Nanobody substitutions against an erythromycin esterase family protein

The target, an erythromycin esterase family protein from Bacteroidota: MFENAKWIVENKSKNGKAFIWAHNEHINNKGFGNYSNRNIYNFGRHMKEYFKNDYYSVGFDFGTGTQAGYFSNTNEKPSWKKVELNKPFAKTYAETLIDTKDEIYFIDIYKALNGSSSNFFKKKTEQIVAGGGGFNPKNNHLYQKKFSEMYDGLIFVKNITLPTNNLISK

The starting binder, a nanobody (VHH): QLQLVESGGGLVQAGGSLRLSCTASGSIDGAGWFRQGPGKEREFVAYISYSGTITYYADSVKGRFTISRDNAKNTLYLQMNSLKSEDTAVYYCAASEYPFDDLDVWGKGTRVTVSS

The predicted pose of the binder on its target:
Amino acid sequence: MFENAKWIVENKSKNGKAFIWAHNEHINNKGFGNYSNRNIYNFGRHMKEYFKNDYYSVGFDFGTGTQAGYFSNTNEKPSWKKVELNKPFAKTYAETLIDTKDEIYFIDIYKALNGSSSNFFKKKTEQIVAGGGGFNPKNNHLYQKKFSEMYDGLIFVKNITLPTNNLISK
Amino acid sequence: QLQLVESGGGLVQAGGSLRLSCTASGSIDGAGWFRQGPGKEREFVAYISYSGTITYYADSVKGRFTISRDNAKNTLYLQMNSLKSEDTAVYYCAASEYPFDDLDVWGKGTRVTVSS
């Protein structure tokens, strides 16, 4: 992934610019899973180390809303189901980030680290990480993160909805 | 341009109470009160989050002062009880127009004088 993206930016992109759309786990500056100094390298960490300030990662997080979850057990056919989250999980970034007037907003974390919010972003705090199976409330989807080291910007959405005409309606 | 206007300042005897109000010309996010006493630096008094569920107080006012807000009226309040001569100051409200930004919009202040 990194080597292909590097080649495209340097050889095919107009003015050396590109937009890359992927999951938080792939694009962040640090790596997969729980925060540690020894994280396995993801795409975003390779990009950040090579391009430095020419790579800007934008994380996504949300407060409440409707999500998809994949459910399986030995007694029933596996299926995708609608899952509702009516409040953020306690002790997460989202629990604090939801406390705002705006329904959708952007934070330049790099700028915020020079202001009064810096300690909030520098703390290790949890975030929901949903994999290929979506969000299943029976599973622990809370992973320790450190937003100050993982994202350059953040988009926060208070209340998310499912895509229209999704496979889940079946 | 967002504007903040304080009101409710005045002269009060020690042990008395005052309620300050701060009306914003538009919607505000995080908000707080600061004060500057004679010959002193401006100091933090109280902070309140948009929902009102998160509050912080300076140790000098804790248990005596209560911050609150009414988002439908774009108004911030400071209830000051058990006032002391040390509470004599110009009180300023401050607010953020944007989420998780600094409190960089300020009112012109209202004077509170506590007589012994």
């Amino acid at each position: 992934m990194f080597e292909n993206a590097k080649w495209i930016v340097e050889n095919k992109s107009k003015n050396g610019k590109a937009f890359i759309w992927a999951h938080n786990e792939h694009i962040n500056n640090k790596g997969f899973g729980n925060y540690s100094n020894r994280n396995i390298y993801n795409f975003g960490r390779h990009m950040k180390e090579y391009f430095k300030n020419d790579y800007y990662s934008v994380g996504f997080d949300f407060g409440t809303g409707t999500q998809a979850g994949y459910f399986s057990n030995t007694n029933e056919k596996p299926s995708w189901k609608k899952v509702e989250l009516n409040k953020p999980f306690a002790k997460t970034y989202a629990e604090t980030l939801i406390d705002t007037k705006d329904e959708i907003y952007f934070i330049d974390i790099y700028k915020a680290l020079n202001g009064s919010s810096s300690n909030f972003f520098k703390k290790k705090t949890e975030q929901i990480v949903a994999g290929g199976g979506g969000f299943n409330p029976k599973n622990n989807h809370l992973y320790q993160k450190k937003f100050s080291e993982m994202y350059d910007g953040l988009i926060f959405v208070k209340n998310i909805t499912l895509p229209t005409n999704n496979l889940i309606s079946k | 341009q967002l504007q903040l206007v304080e009101s409710g300042g005045g002269l009060v005897q020690a042990g008395g109470s005052l309620r300050l109000s701060c009306t914003a010309s538009g919607s505000i996010d995080g908000a707080g009160w600061f004060r500057q006493g004679p010959g002193k630096e401006r100091e933090f008094v109280a902070y309140i989050s948009y929902s009102g569920t998160i509050t912080y107080y300076a140790d000098s006012v804790k248990g005596r002062f209560t911050i609150s807000r009414d988002n439908a009226k774009n108004t911030l309040y400071l209830q000051m009880n058990s006032l002391k001569s040390e509470d004599t100051a110009v009180y300023y409200c401050a607010a953020s127009e944007y989420p998780f930004d600094d409190l960089d919009v300020w009112g012109k202040g209202t004077r509170v004088t506590v007589s012994s």

The site combines a polar target loop, Asp99 to Asp102, with helix residues Thr96 and Leu97, strand residues Tyr105 and Ile107, and a stretch around Ser116 to Phe121. Numbering is sequential along each chain, with no antibody scheme. None of these binders has been made or tested, so all structures and outcomes are predictions. Each candidate is built on the parent, meaning the best design so far.

The first candidate has aspartate in place of Phe100. In simulations of the complex, it binds far less favorably than the parent. The phenylalanine rests against target Thr96, Leu97, Tyr105 and Ile107, while the variant has no reliable placement. A small charged group probably suits this largely nonpolar patch badly.

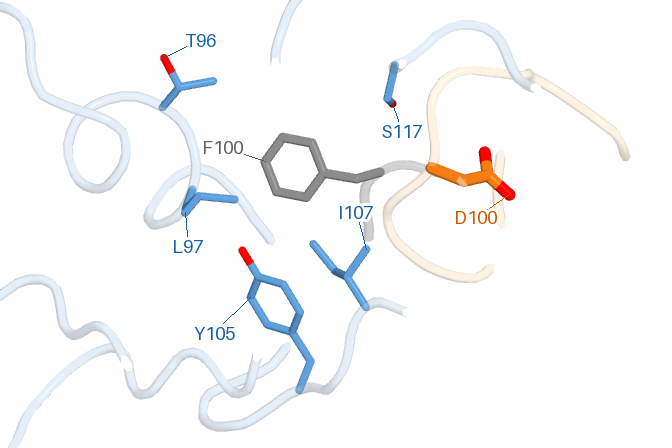
Aspartate (orange) in place of Phe100 (gray), overlaid on the parent's pose, with target Thr96, Leu97, Tyr105 and Ile107 in blue. Only one of the repeated predictions is pictured each time, with dashes for its possible hydrogen bonds; the text goes by what most predictions agree on, which may be fewer bonds.

With methionine in place of Pro99, the interface is predicted to bind worse. Proline touches target Thr100, Asp102 and Tyr105. Methionine gives up Asp102 and reaches Thr96, Leu97 and Asp99, but binder Phe100 loses its contact with target Thr96 and its backbone hydrogen bond to Ser117. The longer side chain may disturb its neighbor.

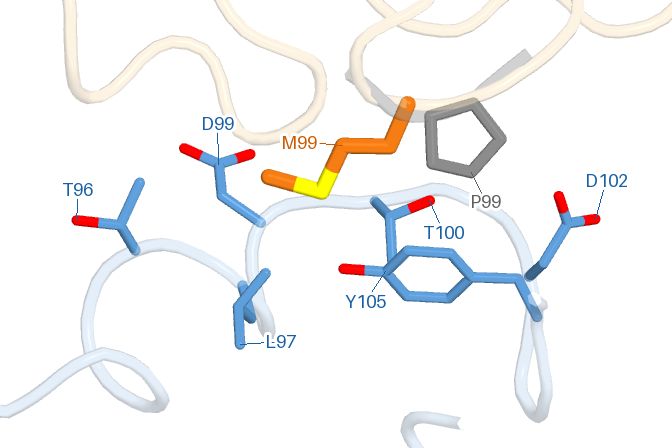
Methionine in place of Pro99, with target Thr96, Leu97, Thr100 and Tyr105.

For threonine in place of Asp101, the computed call is better, and this becomes the parent. The aspartate only grazes target Ser116, and threonine has no lasting target contact, so the contacts do not explain the gain.

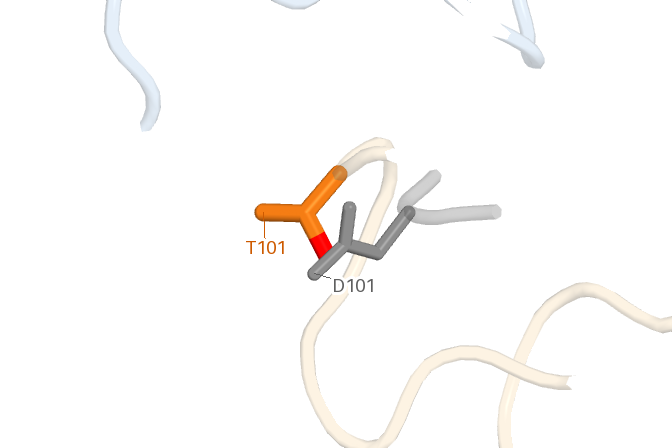
Threonine in place of Asp101, with no target residue near enough to draw.

Methionine in place of Pro99 comes up again on this parent, and predicted binding deteriorates. Methionine trades target Asp102 for Leu97 and Asp99, while binder Phe100 loses target Thr96 and Tyr105. Binder Asp29 also ends up near the like charge of target Asp102. Both attempts suggest that rigid proline helps position the adjacent ring.

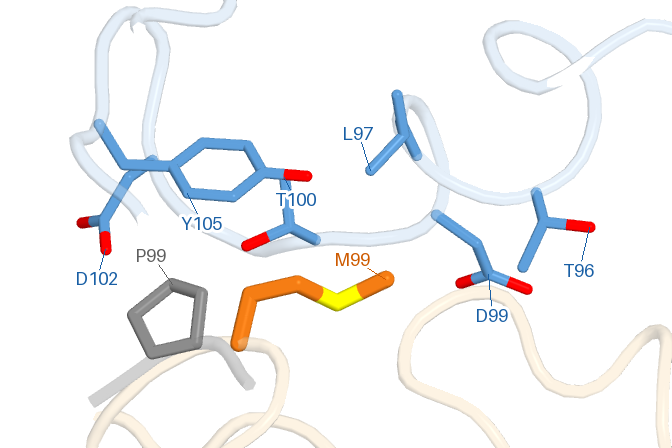
Methionine in place of Pro99, with target Leu97, Asp99, Asp102 and Tyr105.

With phenylalanine in place of Ile54, modelled binding improves, and the substitution is kept. Isoleucine touches only target Phe120. Phenylalanine retains that contact and extends to Thr96 and Asp99, while binder Tyr47 settles against target Ser117. The larger ring plausibly covers more of this surface.

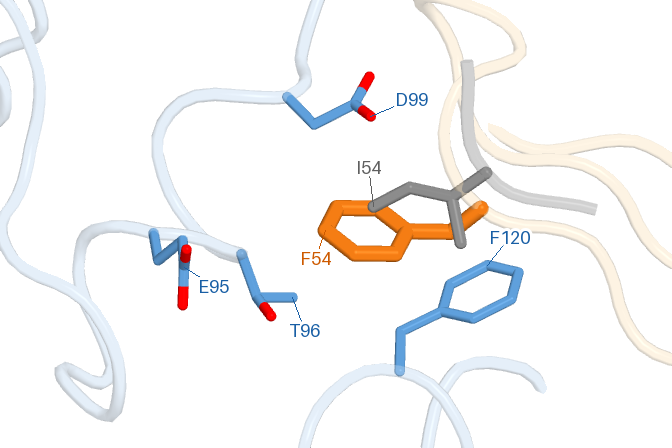
Phenylalanine in place of Ile54, with target Thr96, Asp99 and Phe120.

Next come asparagine in place of Asp29, leucine in place of Tyr50 and glycine in place of binder Asp102: predicted binding deteriorates sharply versus the parent. The original residues hydrogen-bond to target Thr100 and Lys101, to Asp99, and to Ser116, respectively. The variant cannot be placed with confidence, and this candidate alone cannot apportion the loss.

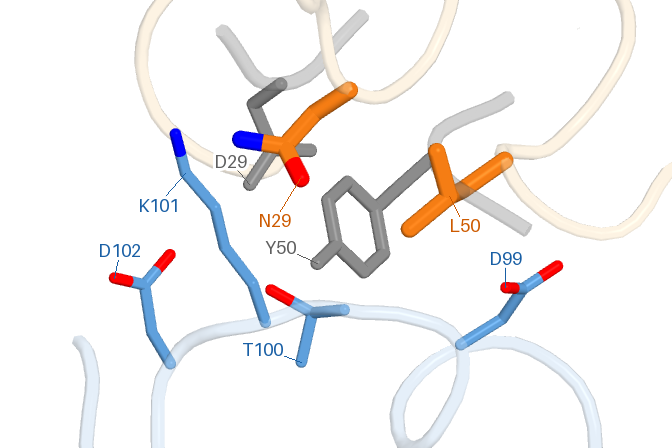
Asparagine in place of Asp29 and leucine in place of Tyr50, with target Asp99 to Asp102.

A candidate with aspartate in place of Ser27, lysine in place of Tyr50 and serine in place of Phe54 binds far less favorably in simulation. Ser27 only brushes target Lys101, but Tyr50 lies against Thr100 and Lys101, and Phe54 against Thr96, Asp99 and Phe120. No dependable complex emerges, perhaps because both rings go and a positive charge arrives beside target Lys101.

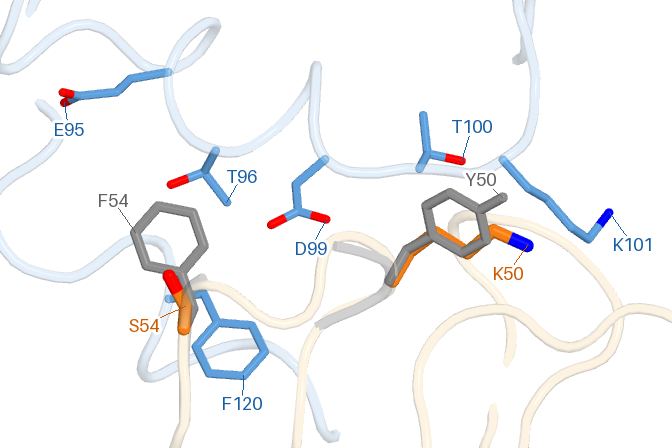
Serine in place of Phe54 and lysine in place of Tyr50, overlaid on the parent's pose, with target Thr96, Asp99, Lys101 and Phe120.

For glutamine in place of Tyr47, arginine in place of Ser49 and valine in place of Phe100, the interface is expected to bind far worse. In the parent, Tyr47 hydrogen-bonds to target Ser117 and Ser49 to target Asp99, while Phe100 covers the nonpolar patch. The variant's position is uncertain. Crowding by arginine and the loss of either ring are all possible causes.

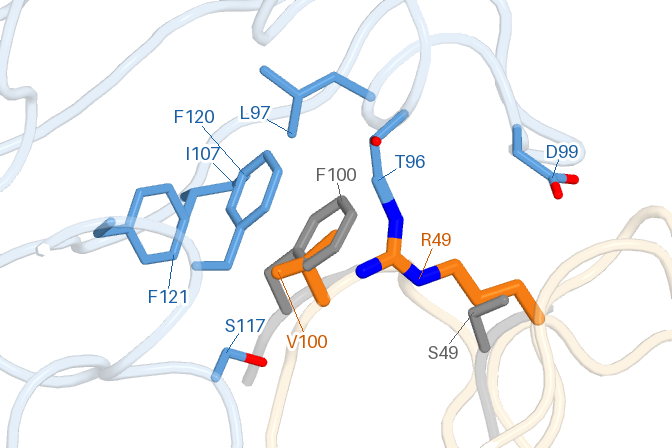
Valine in place of Phe100 and arginine in place of Ser49, with target Leu97, Asp99, Phe120 and Phe121.

For valine in place of Phe100 alone, the computed call is far worse. The parent's ring meets target Thr96, Leu97, Tyr105, Ser117 and Phe121, whereas valine yields no convincing arrangement. Being hydrophobic is apparently not enough, and the side chain probably needs to span the patch.

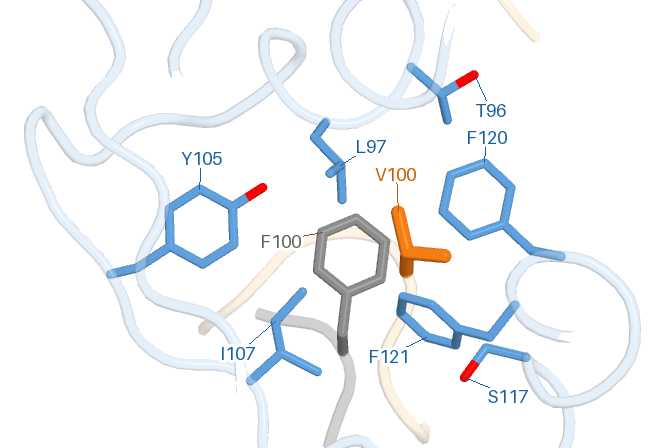
Valine in place of Phe100, with target Thr96, Leu97, Tyr105 and Phe121.

With asparagine in place of Asp29, serine in place of Thr53 and arginine in place of Glu97, binding is predicted to improve, and all three carry forward. Asn29 loses the hydrogen bond to target Thr100, keeps one to the Lys101 backbone and adds one to target Asp102, which may prefer a neutral amide to another acid. Ser53 hydrogen-bonds to target Asp99, which threonine hardly reaches. Arg97 gives up a backbone hydrogen bond to target Lys101 and only skims it. Elsewhere, binder Phe54 gains target Asn119 and binder Phe100 gains Phe120, while binder Tyr47 sits less snugly. No single substitution can take the credit.

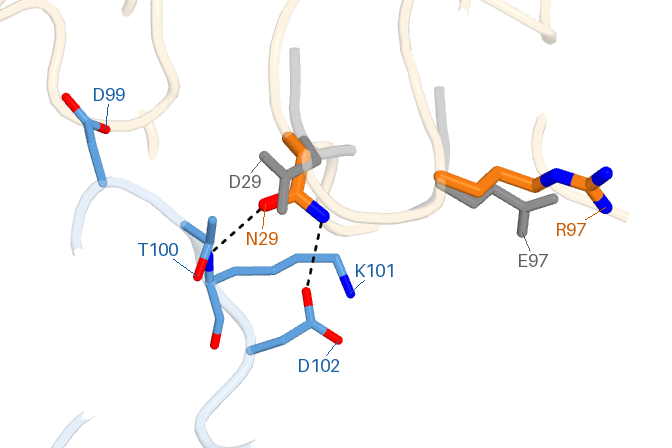
Asparagine in place of Asp29 and arginine in place of Glu97, with target Asp99 to Asp102.

With threonine in place of Ser27, methionine in place of Tyr50 and asparagine in place of Tyr56, modelled binding weakens greatly. In the parent, Ser27 touches target Lys101, Tyr50 lines target Asp99 to Lys101, and Tyr56 meets target Asn119. The variant finds no trustworthy fit, possibly for want of the two broad tyrosine surfaces.

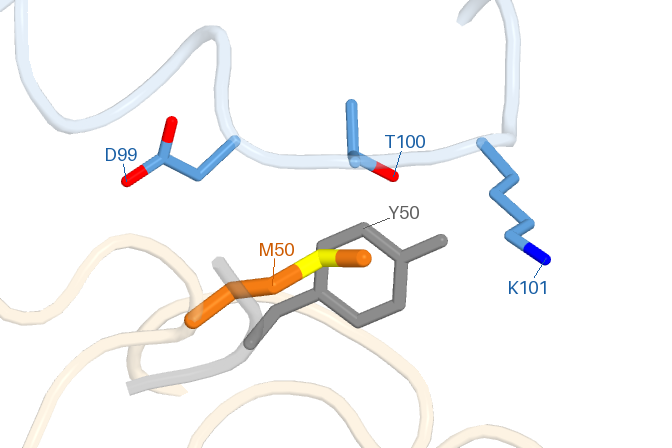
Methionine in place of Tyr50, with target Asp99, Thr100 and Lys101.

Then come aspartate in place of Ser49, threonine in place of Ser51 and histidine in place of Phe100: predicted binding falls far below the parent's. Both serines hydrogen-bond to target Asp99, and the variant has no well-defined pose. An aspartate could repel that acid, and histidine may be too polar for the patch under Phe100, but these effects are not separated.

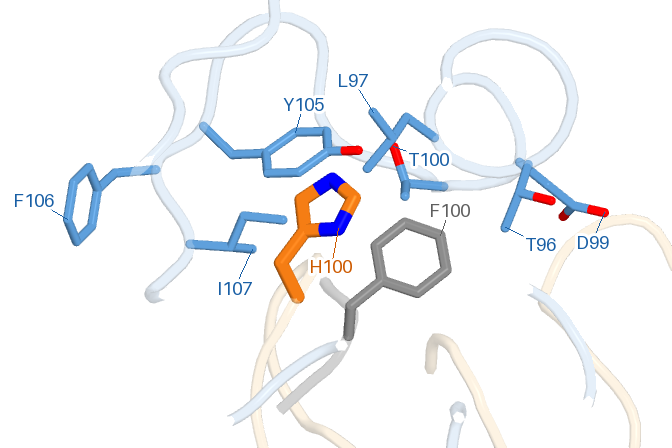
Histidine in place of Phe100, overlaid on the parent's pose, with target Thr96, Leu97, Tyr105 and Ile107.

The candidate with leucine in place of Phe54, glutamate in place of Arg97 and isoleucine in place of Pro99 binds far less favorably in simulation. Phe54 touches target Asn119 and Phe120, but leucine holds no steady contact. Position 97 remains marginal, and Ile99 loses target Asp102. Binder Ser49, Tyr56 and Phe100 also lose target Phe120, Asn119 and Tyr105, respectively, suggesting that the loosening spreads beyond the substituted positions.

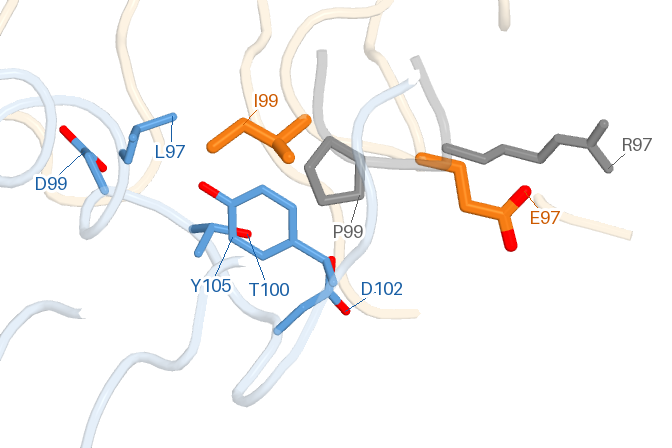
Isoleucine in place of Pro99 and glutamate in place of Arg97, with target Thr100, Asp102 and Tyr105.

For leucine in place of Tyr50 alone, the interface is predicted to bind far worse. Tyrosine lies along target Asp99, Thr100 and Lys101, and its backbone hydrogen-bonds to Asp99. Leucine could in principle make the same bond, yet gives no reliable complex, which points to the side chain as the important part.

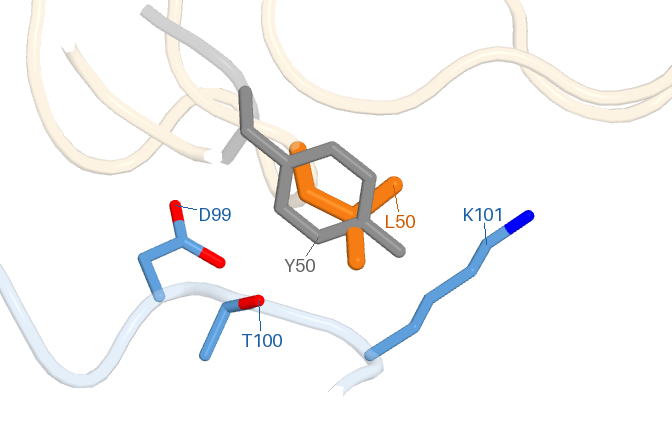
Leucine in place of Tyr50, with target Asp99, Thr100 and Lys101.

With aspartate in place of Asn29, isoleucine in place of Phe54 and glutamate in place of Arg97, binding is expected to deteriorate greatly. All three restore starting residues. Hydrogen bonds from Asp29 to target Thr100 and from the Glu97 backbone to target Lys101 return, but the one to target Asp102 goes. Ile54 misses target Asn119 and Phe120, and binder Thr101 and Leu103 let go of target Ser116. Ser53 is still present, so it appears insufficient to sustain the parent's advantage.

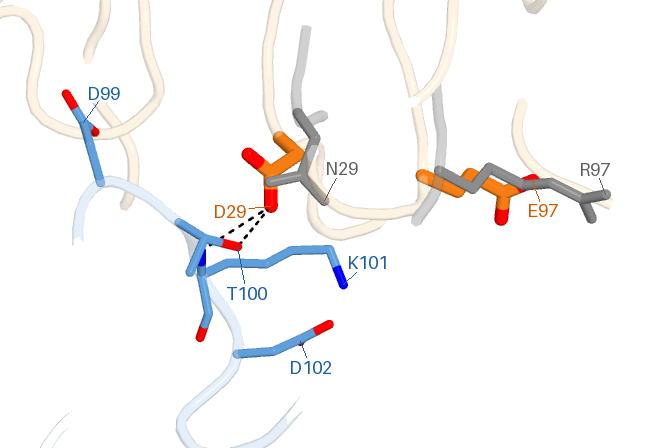
Aspartate in place of Asn29 and glutamate in place of Arg97, with target Asp99 to Asp102.

With threonine in place of Tyr50, computed binding weakens severely. The tyrosine's fit along target Asp99 to Lys101 gives way to an uncertain placement. Neither a small hydroxyl-bearing residue nor nonpolar leucine stands in for it, so the ring's size and flat shape probably matter.

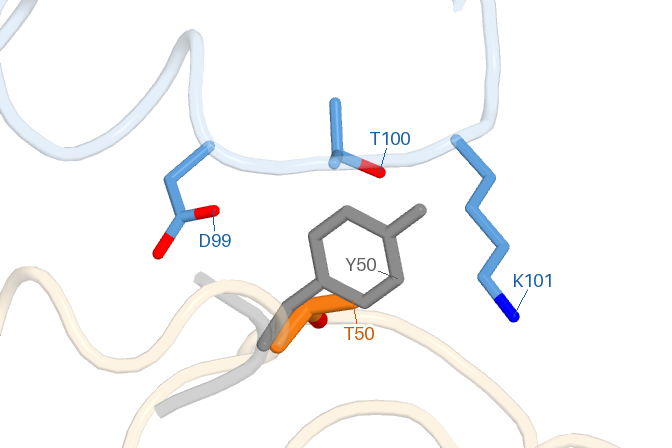
Threonine in place of Tyr50, with target Asp99, Thr100 and Lys101.

The best design overall carries Asn29, Ser53, Phe54, Arg97 and Thr101. It is predicted to bind far better than the start, with moderate confidence in the modelled interface.

Its sequence: QLQLVESGGGLVQAGGSLRLSCTASGSINGAGWFRQGPGKEREFVAYISYSGSFTYYADSVKGRFTISRDNAKNTLYLQMNSLKSEDTAVYYCAASRYPFTDLDVWGKGTRVTVSS

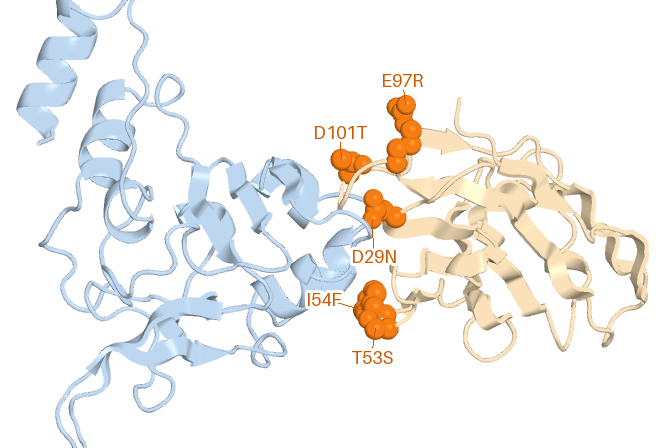
The final complex, with the target pale blue, the binder pale orange and side chains that differ from the start as orange spheres.

For this target, the predictions favor aromatic side chains at three binder positions: Phe100 on the patch around target Leu97, Tyr105 and Phe121, Tyr50 along target Asp99 to Lys101, and Phe54 against target Asn119 and Phe120. Binder Pro99 seems to keep the first of these seated. Around them, the favored design offers small hydrogen-bonding groups, with serines at 49, 51 and 53 for target Asp99 and asparagine at 29 for target Lys101 and Asp102, though none of those positions is varied alone. Threonine is favored over aspartate at binder position 101 for no clear structural reason, and the value of Arg97 is unresolved.

The predictions argue against shrinking the three rings to aliphatic or small polar residues and against replacing Pro99 with a longer side chain, even one that touches more of the target. More tentatively, they also disfavor acids beside target Asp99 and Asp102.